Mutational analysis of a nanobody against a Pseudomonas Sel1 repeat protein

The target was a Sel1 repeat family protein from Pseudomonas.

Target sequence: MRVAEWLLDSPRLSESHNAKHLAGRLLKQPAREGVVAAQSRLGQLMCRECGNARDRRIGQDLLRQAARAGDHRAQVELGLLED

Starting nanobody, numbered sequentially along the chain: QVQLVESGGGLVQAGDSLRLSCAASGRTFSINAMAWFRQAPGKEREFVAAIKRSNGNTYYADSVRGRFTISKDNAKNTVNLRMNSLKSEDTAIYYCAALVREPGGSPGDYYYKDYWGQGTQVTVSS

Co-folded model of the target and the binder:
């Protein structure tokens, strides 16, 4: 979690394709284990950067899980992405 | 491609109001939402406010709800952030962002890409 958060939140690193890809790999296990922050961050990444409908749907499901658990950022992201 | 230019930043006193503007150019028809983020020295970039193109719905961070208003000028492809009751904690570089829908790898697929402006400094003195 902490390394993935640093990769995504650093202004210099957050725009790096490689950093985003690595962060996505690091977030998968915590998200499976139900870590809400990981579900929120991985969901955001999959909806925005992966470029296909399957990954977008998976990302939206992760965002829904995080939003139901009270994650405010996931609630906002769902409102922006879904109709 | 989308370009974003922020304006309206400056030095103000606590309690004052300030209005930021963000002008979008380029493929503006592809913009799905526009947002403001901010970054204070030594802190992570944080969400401030967003407005969705399709329905005009607005979203706010809890720290600014009731004080800040995001709005859209359809005639000018601009988004404004009216900031009332400013506090020293609001001191930051404010970035405009656009969430743009772009074609994916297969027919019918799409993804969202973020475009960012250069930022405008807001400083609130006590």
């Amino acid at each position: 979690m902490r390394v993935a958060e640093w990769l995504l939140d650093s202004p210099r690193l957050s725009e790096s394709h490689n950093a985003k890809h690595l962060a996505g790999r690091l977030l998968k296990q915590p998200a499976r284990e139900g870590v809400v922050a990981a579900q929120s961050r991985l969901g955001q990444l999959m909806c925005r950067e992966c470029g296909n409908a399957r990954d977008r749907r998976i990302g939206q499901d992760l965002l829904r899980q995080a939003a139901r658990a009270g994650d405010h950022r996931a609630q906002v992201e769902l409102g922006l992405l879904e109709d | 491609q989308v370009q974003l230019v922020e304006s309206g930043g400056g030095l103000v006193q606590a309690g004052d109001s300030l209005r930021l503007s963000c002008a979008a150019s380029g493929r503006t028809f592809s913009i799905n939402a526009m947002a403001w983020f901010r970054q204070a020295p030594g802190k992570e970039r944080e969400f401030v406010a967003a407005i969705k193109r399709s329905n005009g719905n607005t979203y706010y961070a809890d720290s600014v709800r009731g004080r800040f208003t995001i709005s859209k000028d359809n005639a000018k492809n601009t988004v404004n952030l009216r900031m009332n009751s400013l506090k020293s904690e609001d001191t930051a570089i404010y970035y405009c962002a656009a969430l743009v829908r772009e074609p994916g790898g297969s027919p019918g697929d799409y993804y969202y890409k973020d475009y960012w402006g250069q930022g405008t400094q807001v400083t609130v003195s006590s």

All structures and outcomes described here were predicted rather than measured, and real binding may differ.

1. The first candidate carried Asp114His in CDR3. The starting nanobody could not be placed reliably on the target, so Asp114 had no assignable partner. Incorporating the mutation was predicted to reduce affinity, and it was dropped. The placement remained uncertain, leaving no contacts to explain the result.

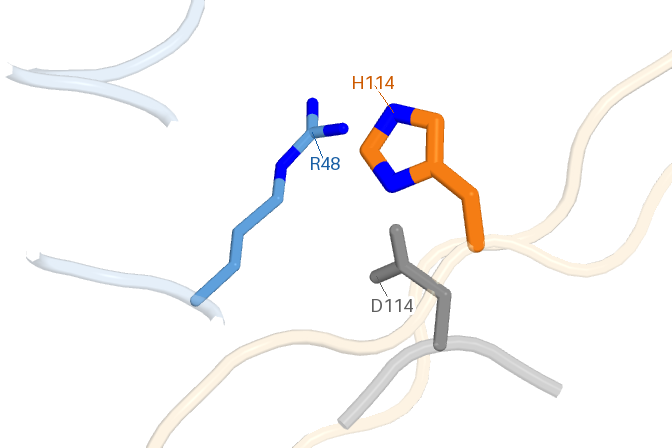
Asp114His with target Arg48, showing the old side chain in gray, the new one in orange and the target in blue. In every panel, a dashed line is a polar contact in that particular model; only those that persist from model to model count as bonds in the text.

2. Asn32Asp/Tyr112Lys changed a CDR1 and a CDR3 residue whose partners were likewise undefined. Per the model, the pair probably impaired recognition of the target. No dependable binding mode emerged, and neither new charge could be singled out as the cause.

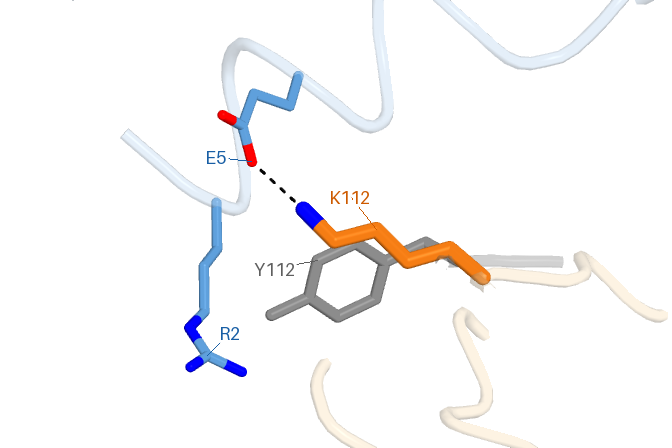
Tyr112Lys with target Arg2 and Glu5, the parent superposed on the candidate's pose.

3. Tyr110Phe removed the hydroxyl from a CDR3 ring with no established contacts. Relative to the parent sequence, it seemed to favor complex formation in the model, and it was carried forward. The nanobody now adopted a defined pose, in which Phe110 lay against target Arg56 and hydrogen-bonded to it through the binder's backbone. The hydroxyl may have been costly to accommodate in this arrangement.

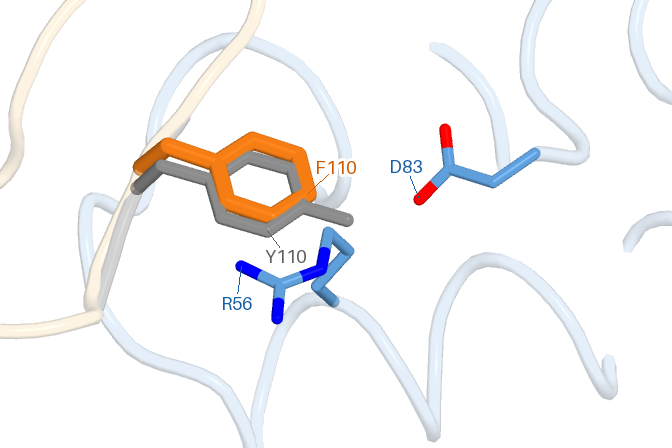
Tyr110Phe with target Arg56 and Asp83.

4. Ala33Ile/Tyr112Val/Asp114Glu altered three contact residues. Ala33 had touched target Leu80, and Asp114 had formed a salt bridge with target Arg48. Tyr112 had rested on target Leu81 and hydrogen-bonded to the target backbone at Cys47 and Leu81. Incorporating the set was expected to lower affinity. The pose became uncertain, perhaps partly because valine lacked the reach of tyrosine.

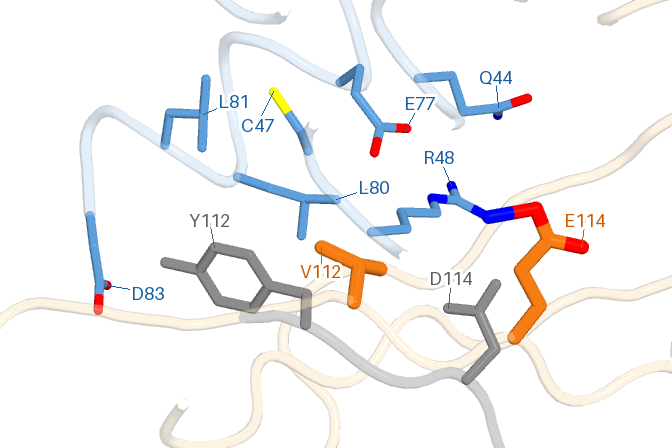
Tyr112Val/Asp114Glu with target residues including Cys47, Arg48, Glu77 and Leu81.

5. Phe110Gln/Tyr111Ser/Tyr112Val replaced consecutive rings that had met target Arg56, Gly51 and Leu81, respectively. Per the model, recognition was probably severely impaired. The nanobody could no longer be placed with confidence, suggesting that this aromatic stretch as a whole supplied important packing surface.

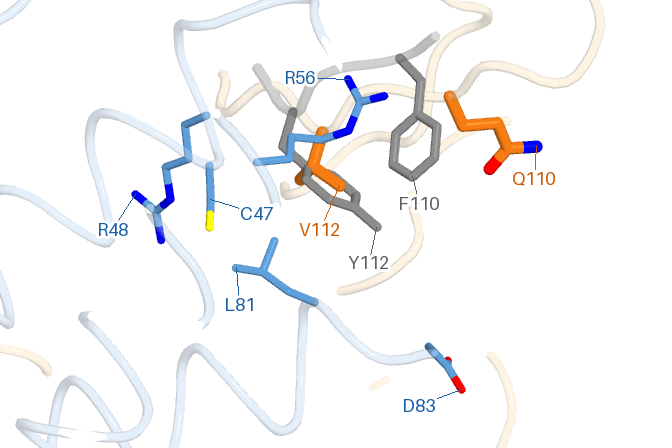
Phe110Gln/Tyr112Val with target residues including Cys47, Arg56 and Leu81.

6. Tyr112Trp enlarged the residue that had engaged target Cys47 and Leu81. Relative to the parent sequence, it seemed to disfavor the modelled complex. No reliable pose remained. The indole may have fitted this arrangement poorly, or failed to replace the tyrosine's hydrogen bond to the backbone of target Leu81.

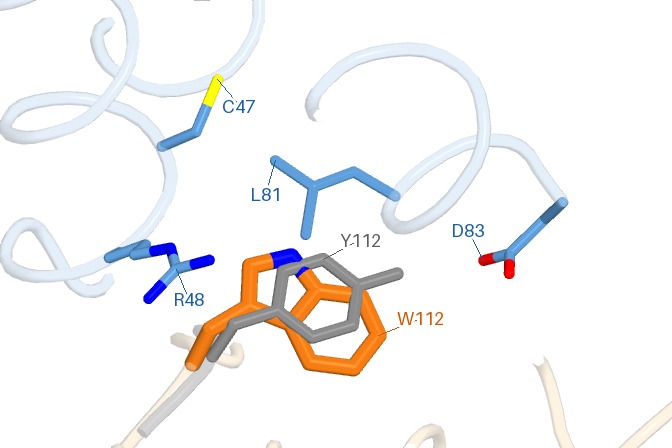
Tyr112Trp with target Cys47, Arg48, Leu81 and Asp83.

7. Asp109Tyr/Phe110Pro changed the residues lying against target Asn52 and Arg56. Incorporating both was predicted to reduce affinity sharply, and the binding mode became undefined. Proline removed the aromatic ring and probably constrained the loop, although its effect was not separated from that of the new tyrosine.

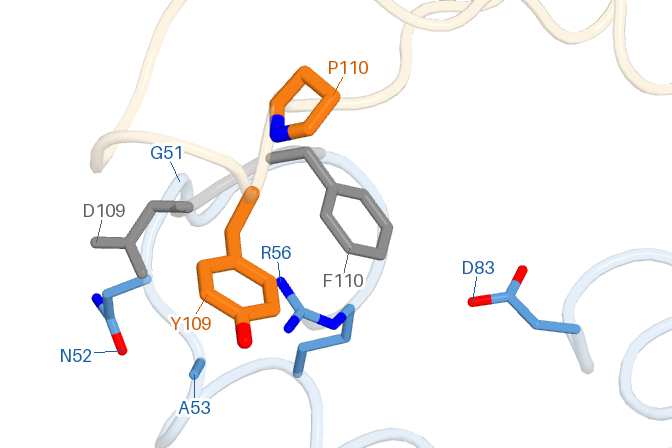
Asp109Tyr/Phe110Pro superposed on the parent's pose, with target residues including Asn52, Ala53 and Arg56.

8. Asn32His/Gly104Asp/Asp114Tyr replaced two residues that had only grazed target Leu80 and Gly51, together with the aspartate paired with target Arg48. Per the model, the set probably enhanced recognition greatly, and this candidate became the parent sequence. In a shifted pose, His32 hydrogen-bonded to the target backbone at Leu80 and Leu81. Asp104 met target Asn52 and Ala53, bonding to the latter's backbone, while Tyr114 lay along target Arg48 and hydrogen-bonded to target Glu77. Framework residues Phe37 and Glu44 also gained contacts. The added interactions plausibly outweighed the lost salt bridge, but no single mutation could be credited.

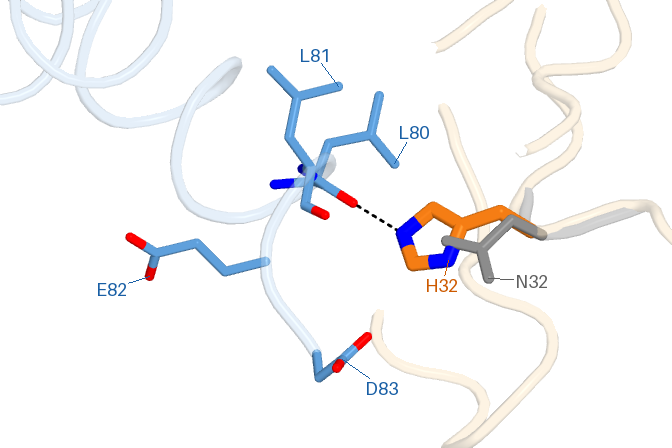
Asn32His with target Leu80 through Asp83, the parent superposed on the candidate's pose.

9. Tyr59Met/Tyr111Leu/Tyr112Asp removed three tyrosines. On the target, CDR2 residue Tyr59 had contacted Gly79 and Leu80, Tyr111 had covered the Cys50 to Asn52 loop, and Tyr112 had spanned Arg56 and Leu81. Relative to the parent sequence, the set seemed to disfavor the computed complex. The replacements kept some packing, but the tyrosines' hydrogen bonds to the target backbone at Gly79 and Leu81 disappeared. Reduced aromatic surface may also have contributed.

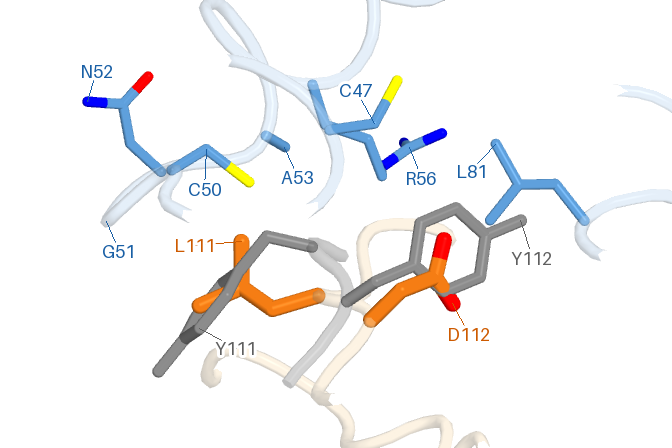
Tyr111Leu/Tyr112Asp with target residues including Cys50, Gly51, Asn52, Arg56 and Leu81.

10. Arg101Asn/Asp109Glu altered two charged CDR3 residues. Arg101 had paired with target Asp83 and bonded to the backbone of target Leu81, while Asp109 had touched target Ala53 and paired with target Arg57. Incorporating the mutations was expected to weaken binding. Glu109 kept its salt bridge but left Ala53, and Asn101 made no lasting contact, losses that plausibly explained the decline.

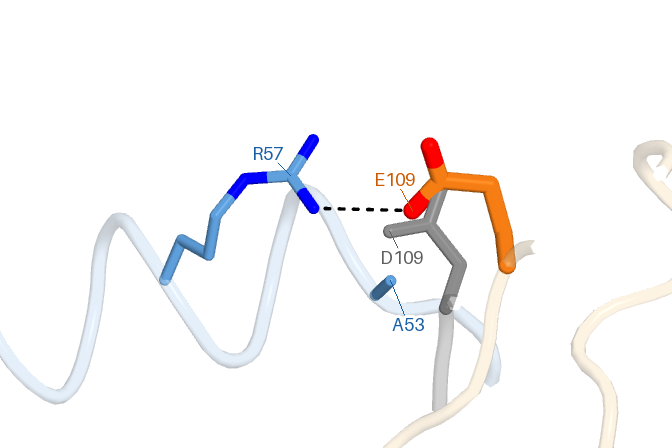
Asp109Glu with target Ala53 and Arg57.

11. Tyr59Arg/Leu99Ile changed the tyrosine engaging target Gly79 and Leu80 and a CDR3 leucine that only brushed target Leu80 and Leu81. Per the model, the pair probably enhanced recognition, and both mutations entered the parent sequence. Arg59 touched target Gly79 without the former hydrogen bond. Ile99 settled against both target leucines, and framework Phe37 and Phe47 replaced binder Ala33 and Ala50 against target Leu80. Closer hydrophobic packing was a likely reason, though neither mutation was tested alone.

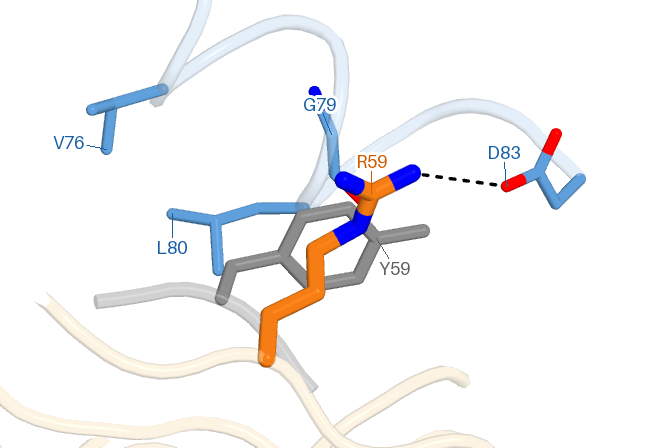
Tyr59Arg with target Val76, Gly79, Leu80 and Asp83.

12. Phe110Leu exchanged the ring beside target Arg56 for a branched aliphatic group. Relative to the parent sequence, it seemed to disfavor the predicted complex strongly. Leu110 lost both the packing and the backbone hydrogen bond, merely skimming target Gln60 as the pose shifted. Hydrophobicity alone appeared insufficient, perhaps because a flat ring better complemented the arginine.

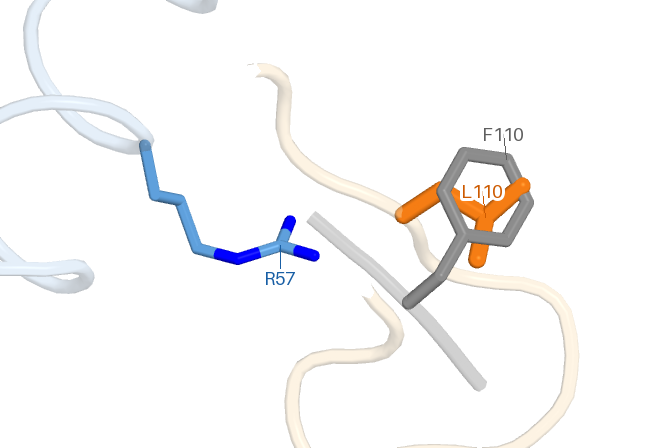
Phe110Leu with target Arg57, the parent superposed on the candidate's pose.

13. Ile99Met/Asp104Gly/Tyr112Gln affected the residues contacting, respectively, target Leu80 and Leu81, Asn52 and Ala53, and Arg56 and Leu81. Incorporating the set was predicted to reduce affinity greatly. No trustworthy pose survived. The more flexible replacements may have loosened several CDR3 anchors at once.

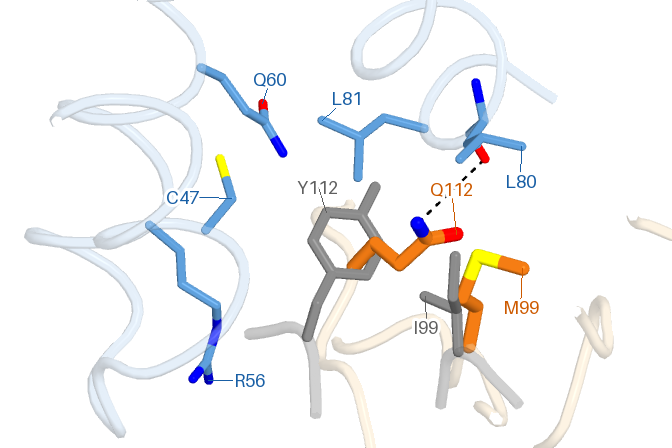
Ile99Met/Tyr112Gln with target residues including Arg56, Leu80 and Leu81.

14. Ala35Val/Lys52Asn/Phe110Asn involved all three CDRs. Ala35 had grazed target Leu80, Lys52 had leaned on that leucine while bonding to the target backbone at Gly79 and Glu82, and Phe110 had engaged target Arg56. Per the model, the combination probably impaired recognition. All three replacements made only marginal contact, so the interactions lost at positions 52 and 110 were the likely cost.

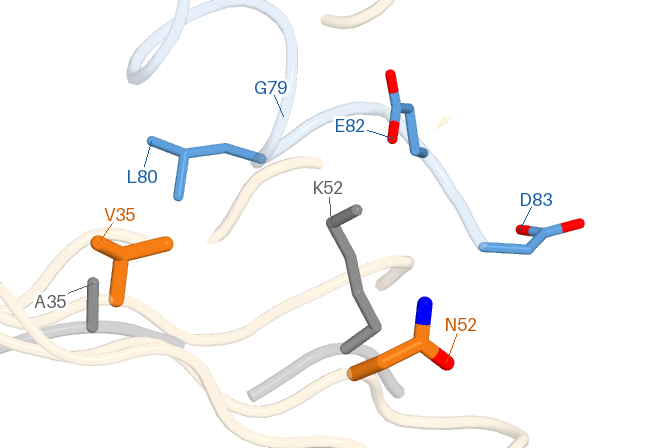
Ala35Val/Lys52Asn with target Gly79, Leu80, Glu82 and Asp83.

15. Asn55Gln/Phe110Leu changed a CDR2 residue in faint contact with target Asp83 and the ring beside target Arg56. Relative to the parent sequence, the pair seemed to disfavor the modelled complex strongly. The pose moved, Gln55 found no steady partner, and Leu110 again only brushed target Gln60. Given candidate 12, the leucine could have accounted for the loss.

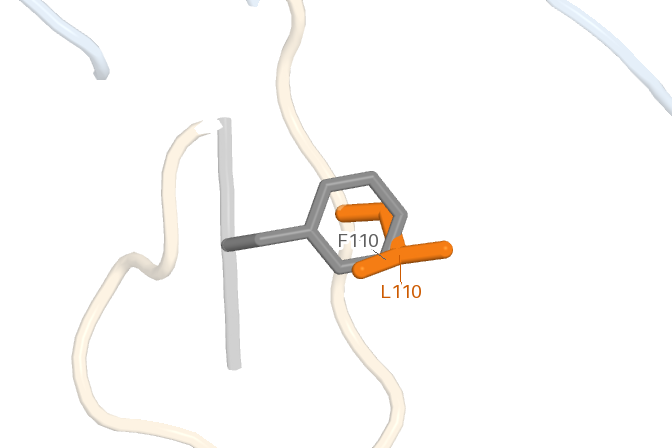
Phe110Leu, with the parent superposed on the candidate's pose and no target residue near enough to draw.

16. Tyr111His placed a smaller, more polar ring where tyrosine had covered target Cys50, Gly51 and Asn52. Incorporating it was expected to lower affinity sharply. In a shifted pose, His111 instead met target Ala53 and Arg57 and hydrogen-bonded to target Arg56, while binder His32 and Asp104 lost bonds to the target backbone. Tyrosine had probably helped hold the wider interface in register.

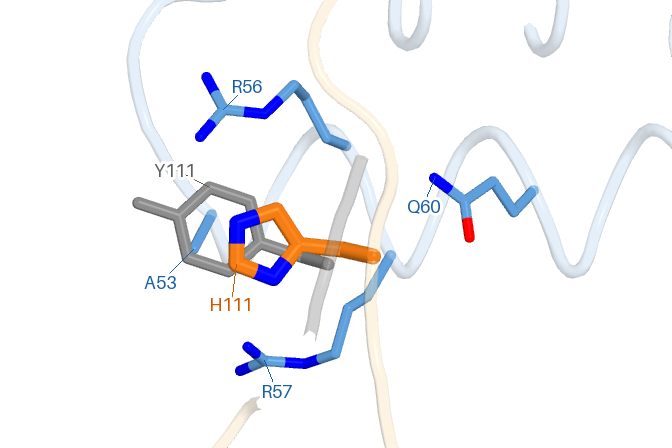
Tyr111His with target Ala53, Arg56, Arg57 and Gln60, the parent superposed on the candidate's pose.

17. Ile99Leu/Phe110Tyr/Tyr114Asp restored three starting residues. Ile99 had contacted target Leu80 and Leu81, Phe110 target Arg56, and Tyr114 target Arg48, Glu77 and Leu81. Per the model, recognition was probably greatly impaired. The nanobody lost its defined placement, consistent with the preference for phenylalanine in candidate 3, although the other reversions could also have contributed.

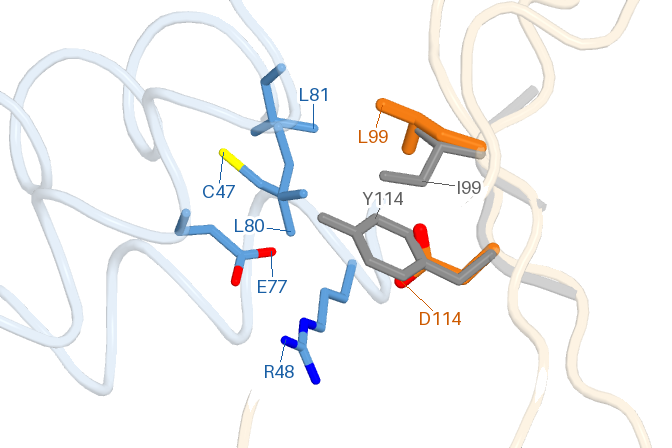
Ile99Leu/Tyr114Asp superposed on the parent's pose, with target residues including Arg48, Glu77, Leu80 and Leu81.

18. Phe110Tyr/Tyr114Lys altered the ring against target Arg56 and the ring among target Arg48, Glu77 and Leu81. Relative to the parent sequence, the pair seemed to disfavor the computed complex strongly, and the pose became unreliable. Besides restoring the hydroxyl at position 110, it may have brought a repulsive positive charge near target Arg48.

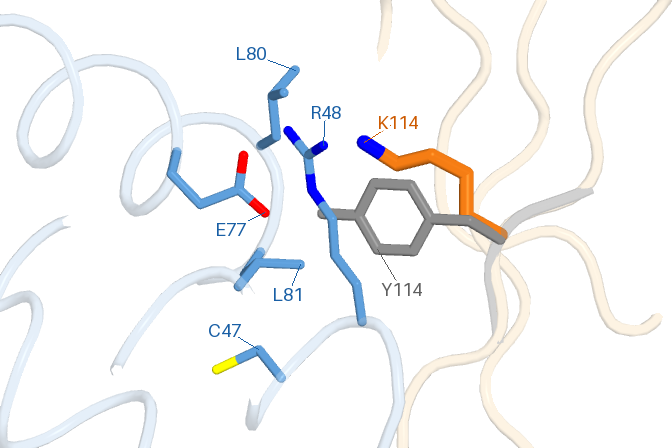
Tyr114Lys with target residues including Arg48, Glu77 and Leu81.

19. Pro107Ser/Tyr112Trp changed a CDR3 proline with no stable target contact and the tyrosine that lay against target Arg56 and Leu81, bonding to the latter's backbone. Incorporating the pair was predicted to boost affinity, and it was retained. Trp112 kept both packing partners and hydrogen-bonded to target Gln60 instead. Ser107 grazed target Ala53, and binder Asp109 gained a salt bridge with target Arg56. Since Tyr112Trp alone had been unfavorable in candidate 6, its fit may have depended on the altered pose or on the accompanying serine.

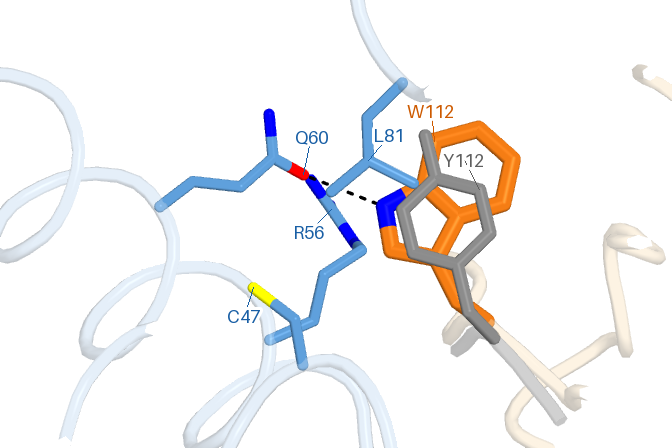
Tyr112Trp with target Cys47, Arg56, Gln60 and Leu81.

Candidate 19 was the best design overall, with a confidently modelled interface and far better predicted binding than the starting nanobody. It carried Asn32His/Tyr59Arg/Leu99Ile/Gly104Asp/Pro107Ser/Tyr110Phe/Tyr112Trp/Asp114Tyr.

Final sequence: QVQLVESGGGLVQAGDSLRLSCAASGRTFSIHAMAWFRQAPGKEREFVAAIKRSNGNTRYADSVRGRFTISKDNAKNTVNLRMNSLKSEDTAIYYCAAIVREPDGSSGDFYWKYYWGQGTQVTVSS

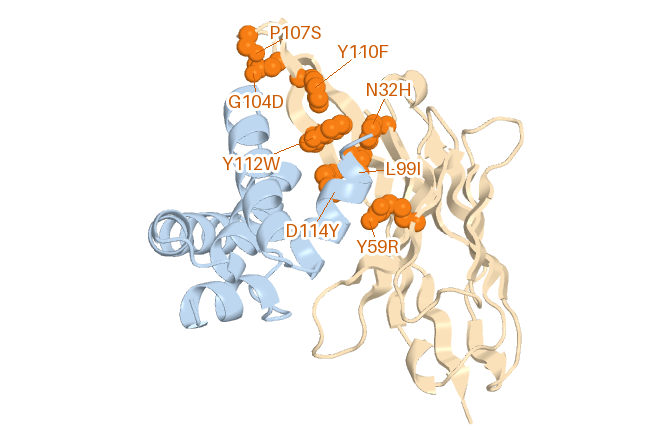
The final complex, with the target in pale blue, the nanobody in pale orange and side chains differing from the start as orange spheres.

Against this target, the predictions favored an aromatic CDR3. The clearest evidence, from single mutations, supported phenylalanine at binder position 110 against target Arg56 and tyrosine at 111 over the target's Cys50 to Asn52 loop. In combination with other mutations, they also favored tryptophan at 112 and tyrosine at 114, rings that each touched a target arginine and Leu81 while making a hydrogen bond.

Around these rings, the favored design met target Leu80 with hydrophobic Ile99, Phe37 and Phe47. Binder His32 and Lys52 offered hydrogen bonds to the target's C-terminal backbone, Asp104 bonded to the backbone of target Ala53, and Asp109 complemented the charge of target Arg56 and Arg57. The predictions argued against leucine or tyrosine at 110 and histidine at 111. They also disfavored every combination that removed the ring at 112, stripped the tyrosine from 114, or shortened Lys52 or Arg101 to asparagine.